Client: The target is an XRE family transcriptional regulator, possibly just one domain: MSKFATKAAGNMFCQARYEAAKFNERLSSREGAAEELGVDRTRLARIELGSVTPYPEEVLLMADIYRAPELKGNYCREMCPLGKGMPKIENQDIDRIALRALCSFRKINEAKELLLDITADGVITEDEKPDLEKIINTLNEVNEVTQNLKNWIEKSLK

My starting design is a 66-residue minibinder: DESRRAFERIVELLRREFADHPDIQRLAERFREAAEQADPETQSDEYGFGFHMLSVAYTEAVRARQ

Where do they meet?

Consultant: The binder's second and third helices lie against two helical stretches of the target, Ile94 to Lys112 and Val145 to Leu157, where hydrophobic and charged side chains mingle. Every residue we mention numbered above 66 is the target's; the rest are the binder's. All structures and binding outcomes here are computed, not measured. Each trial modifies the baseline, meaning the best design so far.

Client: First come alanine 19 to glycine, histidine 21 to aspartate and isoleucine 24 to leucine. Loop residue Ala19 has no steady contact, His21 rests on Leu157, and Ile24 on Trp152 and Ile153. What is the predicted binding change?

Consultant: None. Asp21 and Leu24 only graze the target, and Ala64 loses Leu157, so this edge seems to tolerate looser packing. The baseline stays.

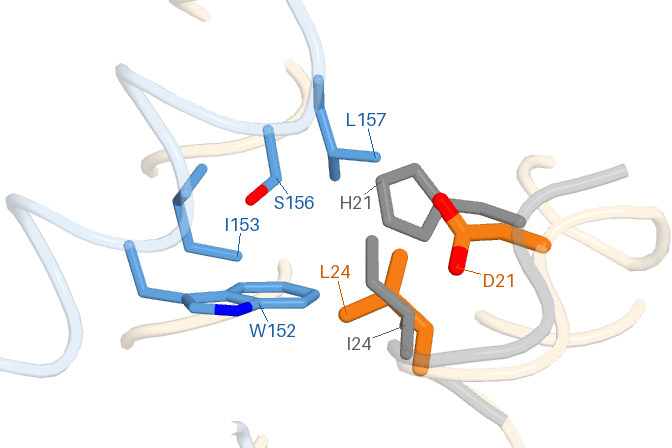
Isoleucine 24 to leucine and histidine 21 to aspartate near Trp152, Ile153 and Leu157, with old side chains gray, new ones orange and target residues blue. Each close-up shows one of several predicted models, with close polar atoms joined by dashes; only those that persist from model to model count as bonds in the text.

Client: Take phenylalanine 49 to tyrosine and valine 56 to histidine. Phe49 lies against Ala101 and Phe105, Val56 against Leu149 and Lys150. Is this variant expected to bind worse?

Consultant: Yes, worse. Its placement is uncertain, but both substitutions bring polar groups to hydrophobic contacts, which may be costly.

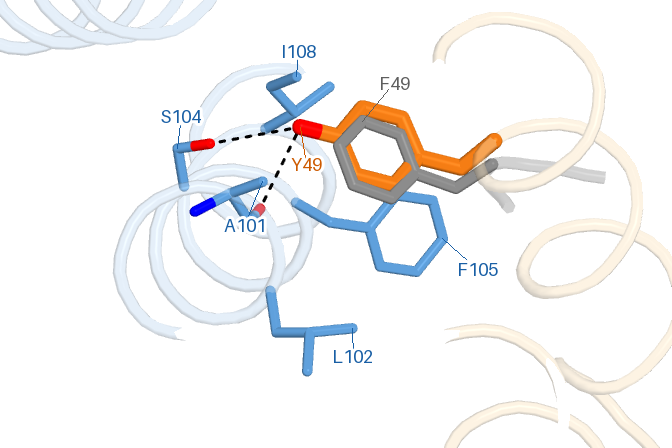
Phenylalanine 49 to tyrosine beside Ala101 and Phe105.

Client: Consider arginine 26 to methionine, glutamate 60 to alanine and alanine 61 to isoleucine. Arg26 forms a salt bridge with Asp95, Glu60 meets Lys150 and Ile153 near the like-charged Glu154, and Ala61 brushes Ile153 and Leu157. Does predicted affinity go up or down?

Consultant: Neither, it seems, so nothing is kept. Relieving repulsion might offset the lost salt bridge, but no reliable pose supports that guess.

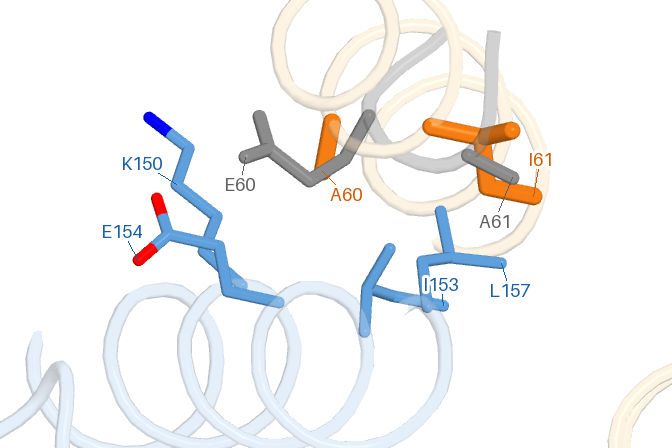
Glutamate 60 to alanine and alanine 61 to isoleucine near Lys150, Ile153, Glu154 and Leu157.

Client: Next are phenylalanine 18 to leucine and valine 56 to arginine. Phe18 skims Leu157, while Val56 sits on Leu149 and Lys150. Your prediction?

Consultant: Decline. The geometry is unresolved, though arginine would plausibly clash with Lys150's positive charge and cover Leu149 poorly.

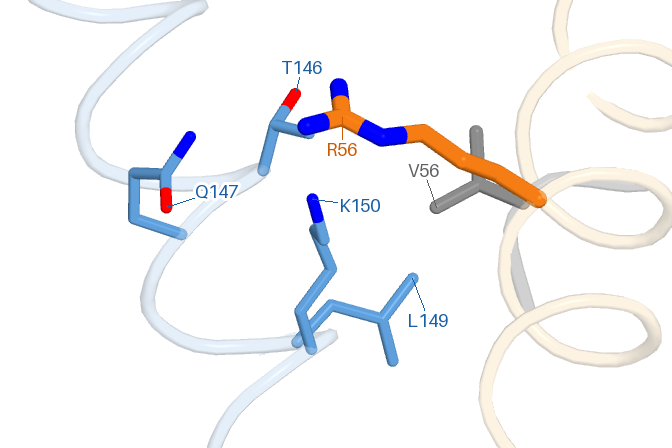
Valine 56 to arginine, overlaid on the baseline pose near Leu149 and Lys150.

Client: What about phenylalanine 18 to tyrosine, isoleucine 24 to methionine and aspartate 45 to glutamate? Phe18 grazes Leu157, Ile24 contacts Trp152 and Ile153, and Asp45 brushes Phe105 and Lys112. Is modelled binding weaker?

Consultant: No, about equal, and the baseline stands. Tyr18 has no lasting contact, Met24 keeps Ile153, and Glu45 skims Phe105 and Asn109. Arg26 gains Ile94, while Leu27 loses Ala98 and Ala64 loses Leu157. These small shifts may cancel.

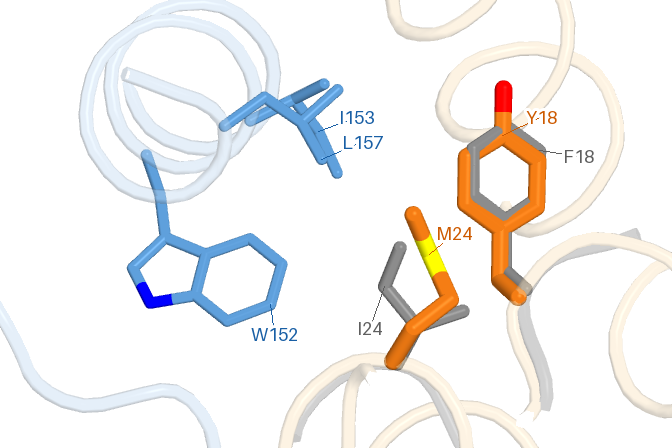
Isoleucine 24 to methionine and phenylalanine 18 to tyrosine near Trp152, Ile153 and Leu157.

Client: Now phenylalanine 49 to glutamate and glutamate 60 to isoleucine. Phe49 covers Ala101 and Phe105; Glu60 touches Lys150 and Ile153. Which way is affinity expected to move?

Consultant: Down. No clear binding arrangement emerges. I suspect the charge replacing an aromatic ring on a hydrophobic patch, though Ile60 could share the blame.

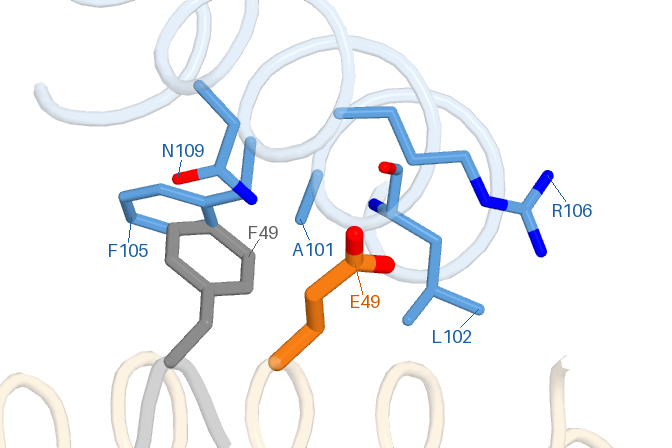
Phenylalanine 49 to glutamate near Ala101, Leu102 and Phe105.

Client: Try isoleucine 24 to alanine and phenylalanine 31 to tryptophan. Ile24 nestles against Trp152 and Ile153, Phe31 against Ala101 and Leu102. A verdict on the computed effect?

Consultant: Decline. The pose is doubtful, but alanine may leave a gap, and tryptophan may be too large for its space.

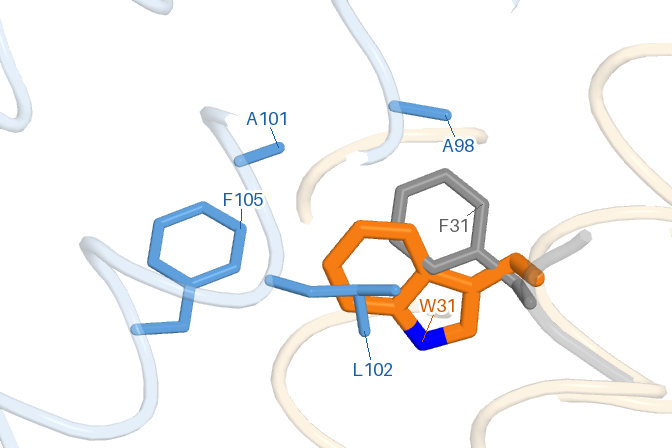
Phenylalanine 31 to tryptophan beside Ala101 and Leu102.

Client: Then arginine 30 to glutamate, alanine 34 to proline and glutamate 60 to aspartate. Arg30 pairs with Asp95 and leans on Ala98, Ala34 touches Leu102, and Glu60 meets Lys150 and Ile153. Should I expect weaker binding?

Consultant: Yes, it is predicted weaker, with no dependable pose. Glu30 would face the like-charged Asp95, and proline, lacking a backbone hydrogen-bond donor, could distort the second helix.

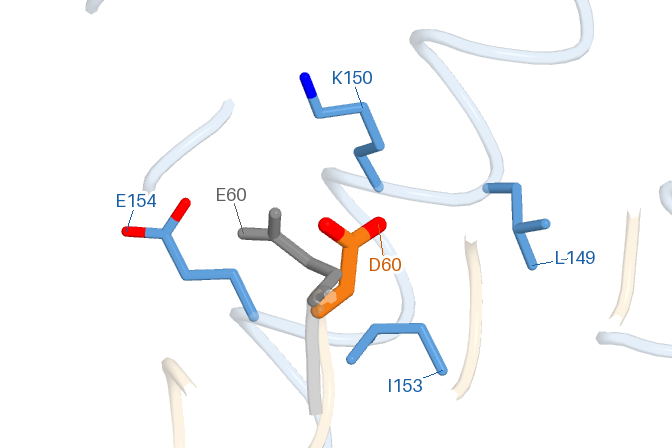
Glutamate 60 to aspartate, overlaid on the baseline pose near Lys150, Ile153 and Glu154.

Client: I'd welcome your opinion on aspartate 23 to glutamine with threonine 59 to arginine. Asp23 lies on Ile94 and Trp152; Thr59 has no steady partner. Is predicted affinity up or down?

Consultant: Up, by a lot, and both substitutions enter the baseline. The contacts don't explain it: Gln23 keeps the same partners, Arg59 finds no steady one, and Val56 loses Leu149. Perhaps a neutral side chain suits that hydrophobic corner, or the added positive charge complements nearby target acids.

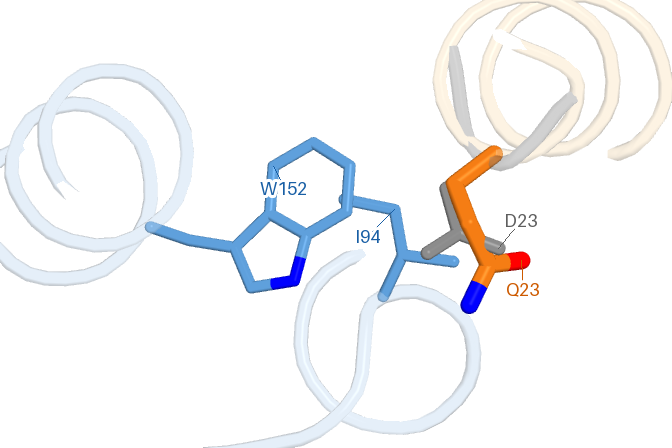
Aspartate 23 to glutamine beside Ile94 and Trp152.

Client: Take methionine 53 to glutamate, glutamate 60 to methionine and arginine 65 to lysine. Met53 lightly touches Ala101, Val145, Thr146 and Leu149, Glu60 rests on Lys150 and Ile153, and Arg65 has no regular contact. Your prediction?

Consultant: Decline, and a steep one. The placement is unreliable, but Glu53 could bury a charge in largely nonpolar surroundings.

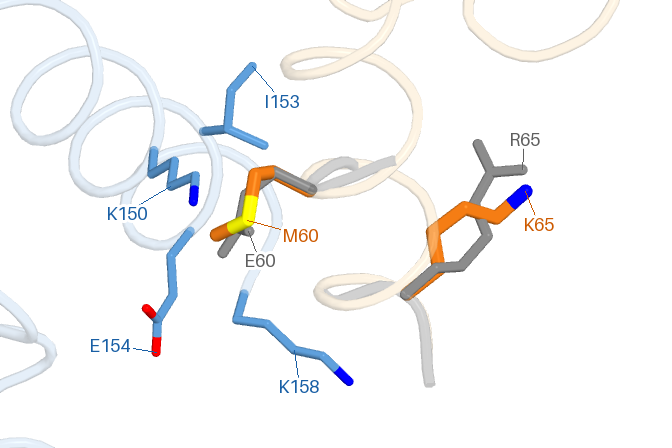
Glutamate 60 to methionine and arginine 65 to lysine, overlaid on the baseline pose near Lys150, Ile153 and Glu154.

Client: And leucine 27 to methionine, methionine 53 to serine and arginine 65 to methionine? Leu27 contacts Ile94, Met53 has those same light contacts, and Arg65 has none that persist. Is this predicted to bind worse?

Consultant: Yes, far worse, again without a trustworthy pose. Both polar replacements of Met53 fare badly, suggesting its hydrophobic bulk matters, although Arg65 also changes both times.

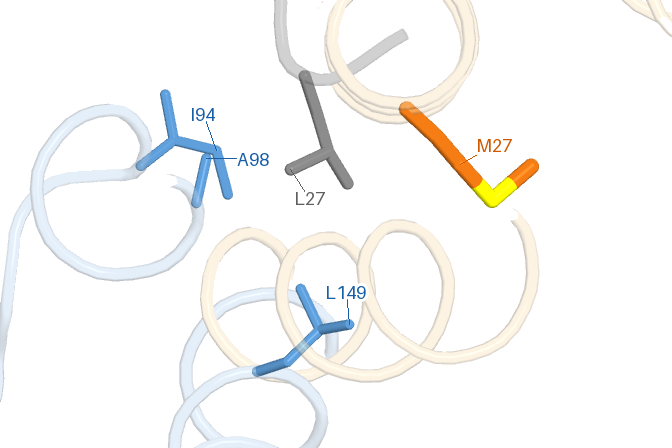
Leucine 27 to methionine, overlaid on the baseline pose near Ile94, Ala98 and Leu149.

Client: Consider alanine 34 to phenylalanine and alanine 64 to aspartate. Ala34 sits against Leu102, Ala64 against Leu157. Where does modelled affinity go?

Consultant: Sharply down. The arrangement is uncertain; Phe34 may crowd the target, while Asp64 brings charge to a leucine contact near the acidic Glu154.

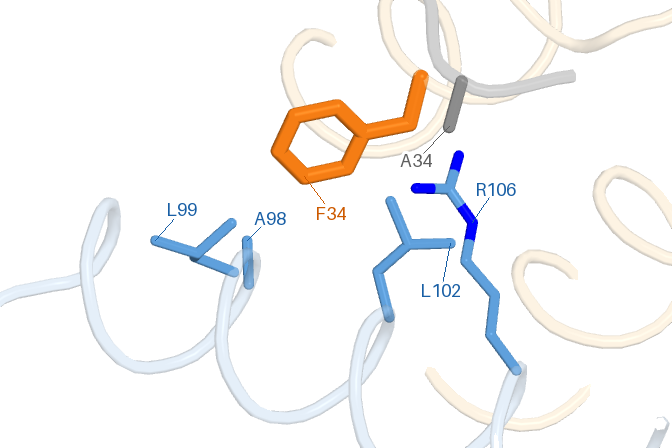
Alanine 34 to phenylalanine near Leu102 and Arg106.

Client: At the same positions, facing Leu102 and Leu157, take alanine 34 to glycine and alanine 64 to valine. A verdict on the predicted consequence?

Consultant: Improvement, so both join the baseline. Gly34's backbone hydrogen-bonds to Arg106, and Val64 contacts Glu154 and Leu157. Glu46 gains packing against Arg106, while Arg26 loses its packing against Asp95. Glycine may allow a closer approach and valine may fill spare room, but their contributions can't be separated.

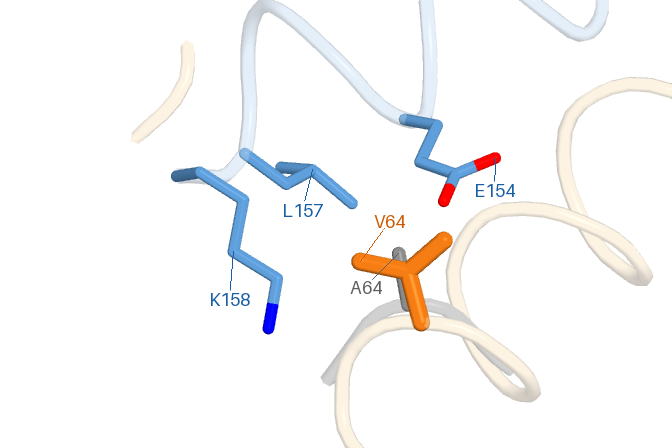
Alanine 64 to valine beside Glu154 and Leu157.

Client: Next, phenylalanine 18 to glutamine, glutamine 23 to arginine and valine 56 to alanine. These currently rest on Leu157, Trp152 and Lys150, respectively. Is expected binding worse?

Consultant: Yes, much worse. No pose is convincing, but Gln18 and Ala56 both give up hydrophobic surface, and Arg23 puts a charge back beside Trp152. Any of them could contribute.

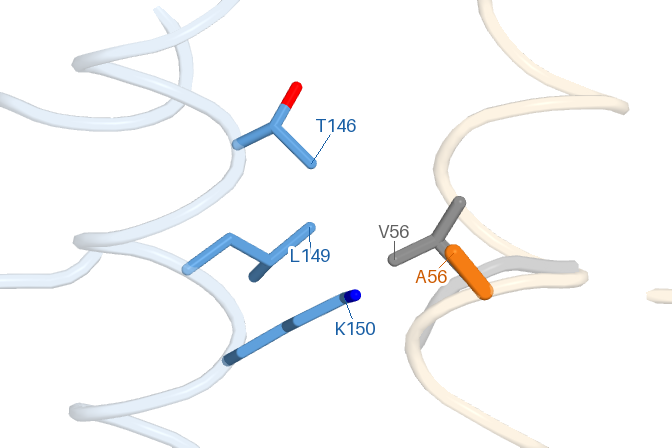
Valine 56 to alanine, overlaid on the baseline pose near Leu149 and Lys150.

Client: Try alanine 19 to proline, leucine 27 to phenylalanine and arginine 30 to leucine. Ala19 has no steady contact, Leu27 now only grazes Ile94, Ala98 and Leu149, and Arg30 bridges to Asp95 and touches Ala98. Is computed affinity up or down?

Consultant: Up, and all three are carried forward. Phe27 settles against Ile94, Ile97, Ala98 and Leu149, and Leu30 against Asp95 and Ala98. Val56 regains Leu149, while Arg26 loses Ile94. Fuller hydrophobic packing probably outweighs the lost salt bridge, though Pro19, still without steady contact, might help by stiffening its loop.

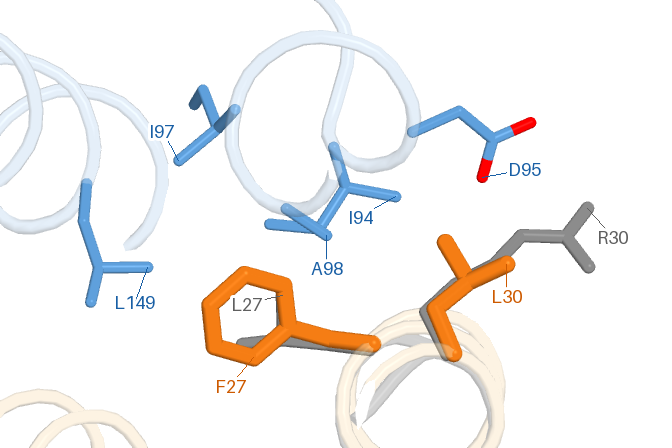
Leucine 27 to phenylalanine and arginine 30 to leucine among Ile94, Asp95, Ile97, Ala98 and Leu149.

Client: Now glycine 34 to proline and alanine 57 to glutamate. Gly34 hydrogen-bonds to Arg106, and Ala57 fits against Leu149 and Ile153. Your forecast?

Consultant: Decline, a large one. The pose is unclear, but proline may disturb the backbone near Arg106, and Glu57 would push a charge into a hydrophobic contact.

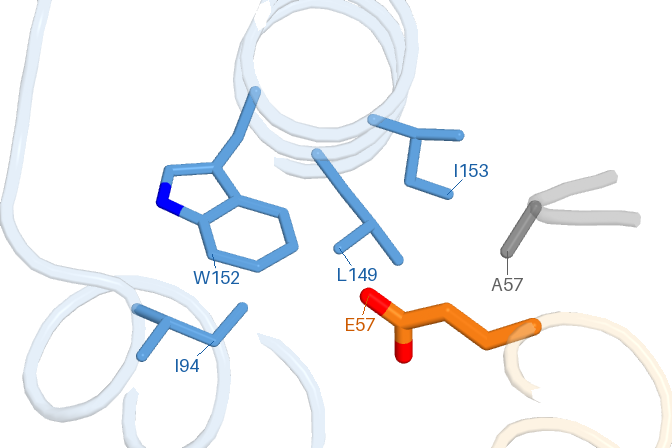
Alanine 57 to glutamate near Leu149 and Ile153.

Client: Which design comes out best?

Consultant: The one carrying Pro19, Gln23, Phe27, Leu30, Gly34, Arg59 and Val64. It is predicted to bind far better than the start, with a confidently modelled interface: DESRRAFERIVELLRREFPDHPQIQRFAELFREGAEQADPETQSDEYGFGFHMLSVAYREAVRVRQ

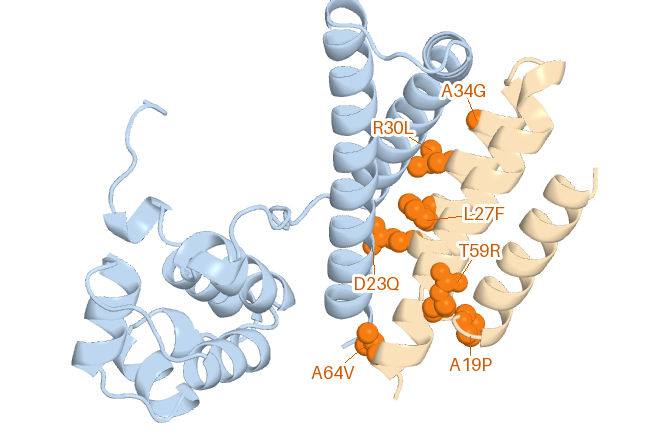
The final complex, with the target pale blue, the binder pale orange and side chains differing from the start as orange spheres.

Client: So what does this target want?

Consultant: The predictions favor a well-filled hydrophobic center: Phe27 across Ile94, Ile97, Ala98 and Leu149, Leu30 on Ala98, and Phe31 and Phe49 around Ala101, Leu102 and Phe105. On the target's other helical stretch, Ile24, Val56 and Ala57 cover Leu149 and Ile153 between them, with Phe18 and His21 on Leu157. Position 24 appears to accept other sizeable nonpolar side chains.

At the rim, they favor neutral glutamine at 23, glycine at 34 and valine at 64, alongside salt bridges from Arg26 to Asp95, Glu46 to Arg106 and Arg63 to Glu154. They disfavor polar or charged replacements at 49, 53, 56 and 57, shrinking 24 or 56 to alanine, enlarging Phe31, and proline or bulk at 34. Because every trial combines substitutions, each of these preferences remains an inference.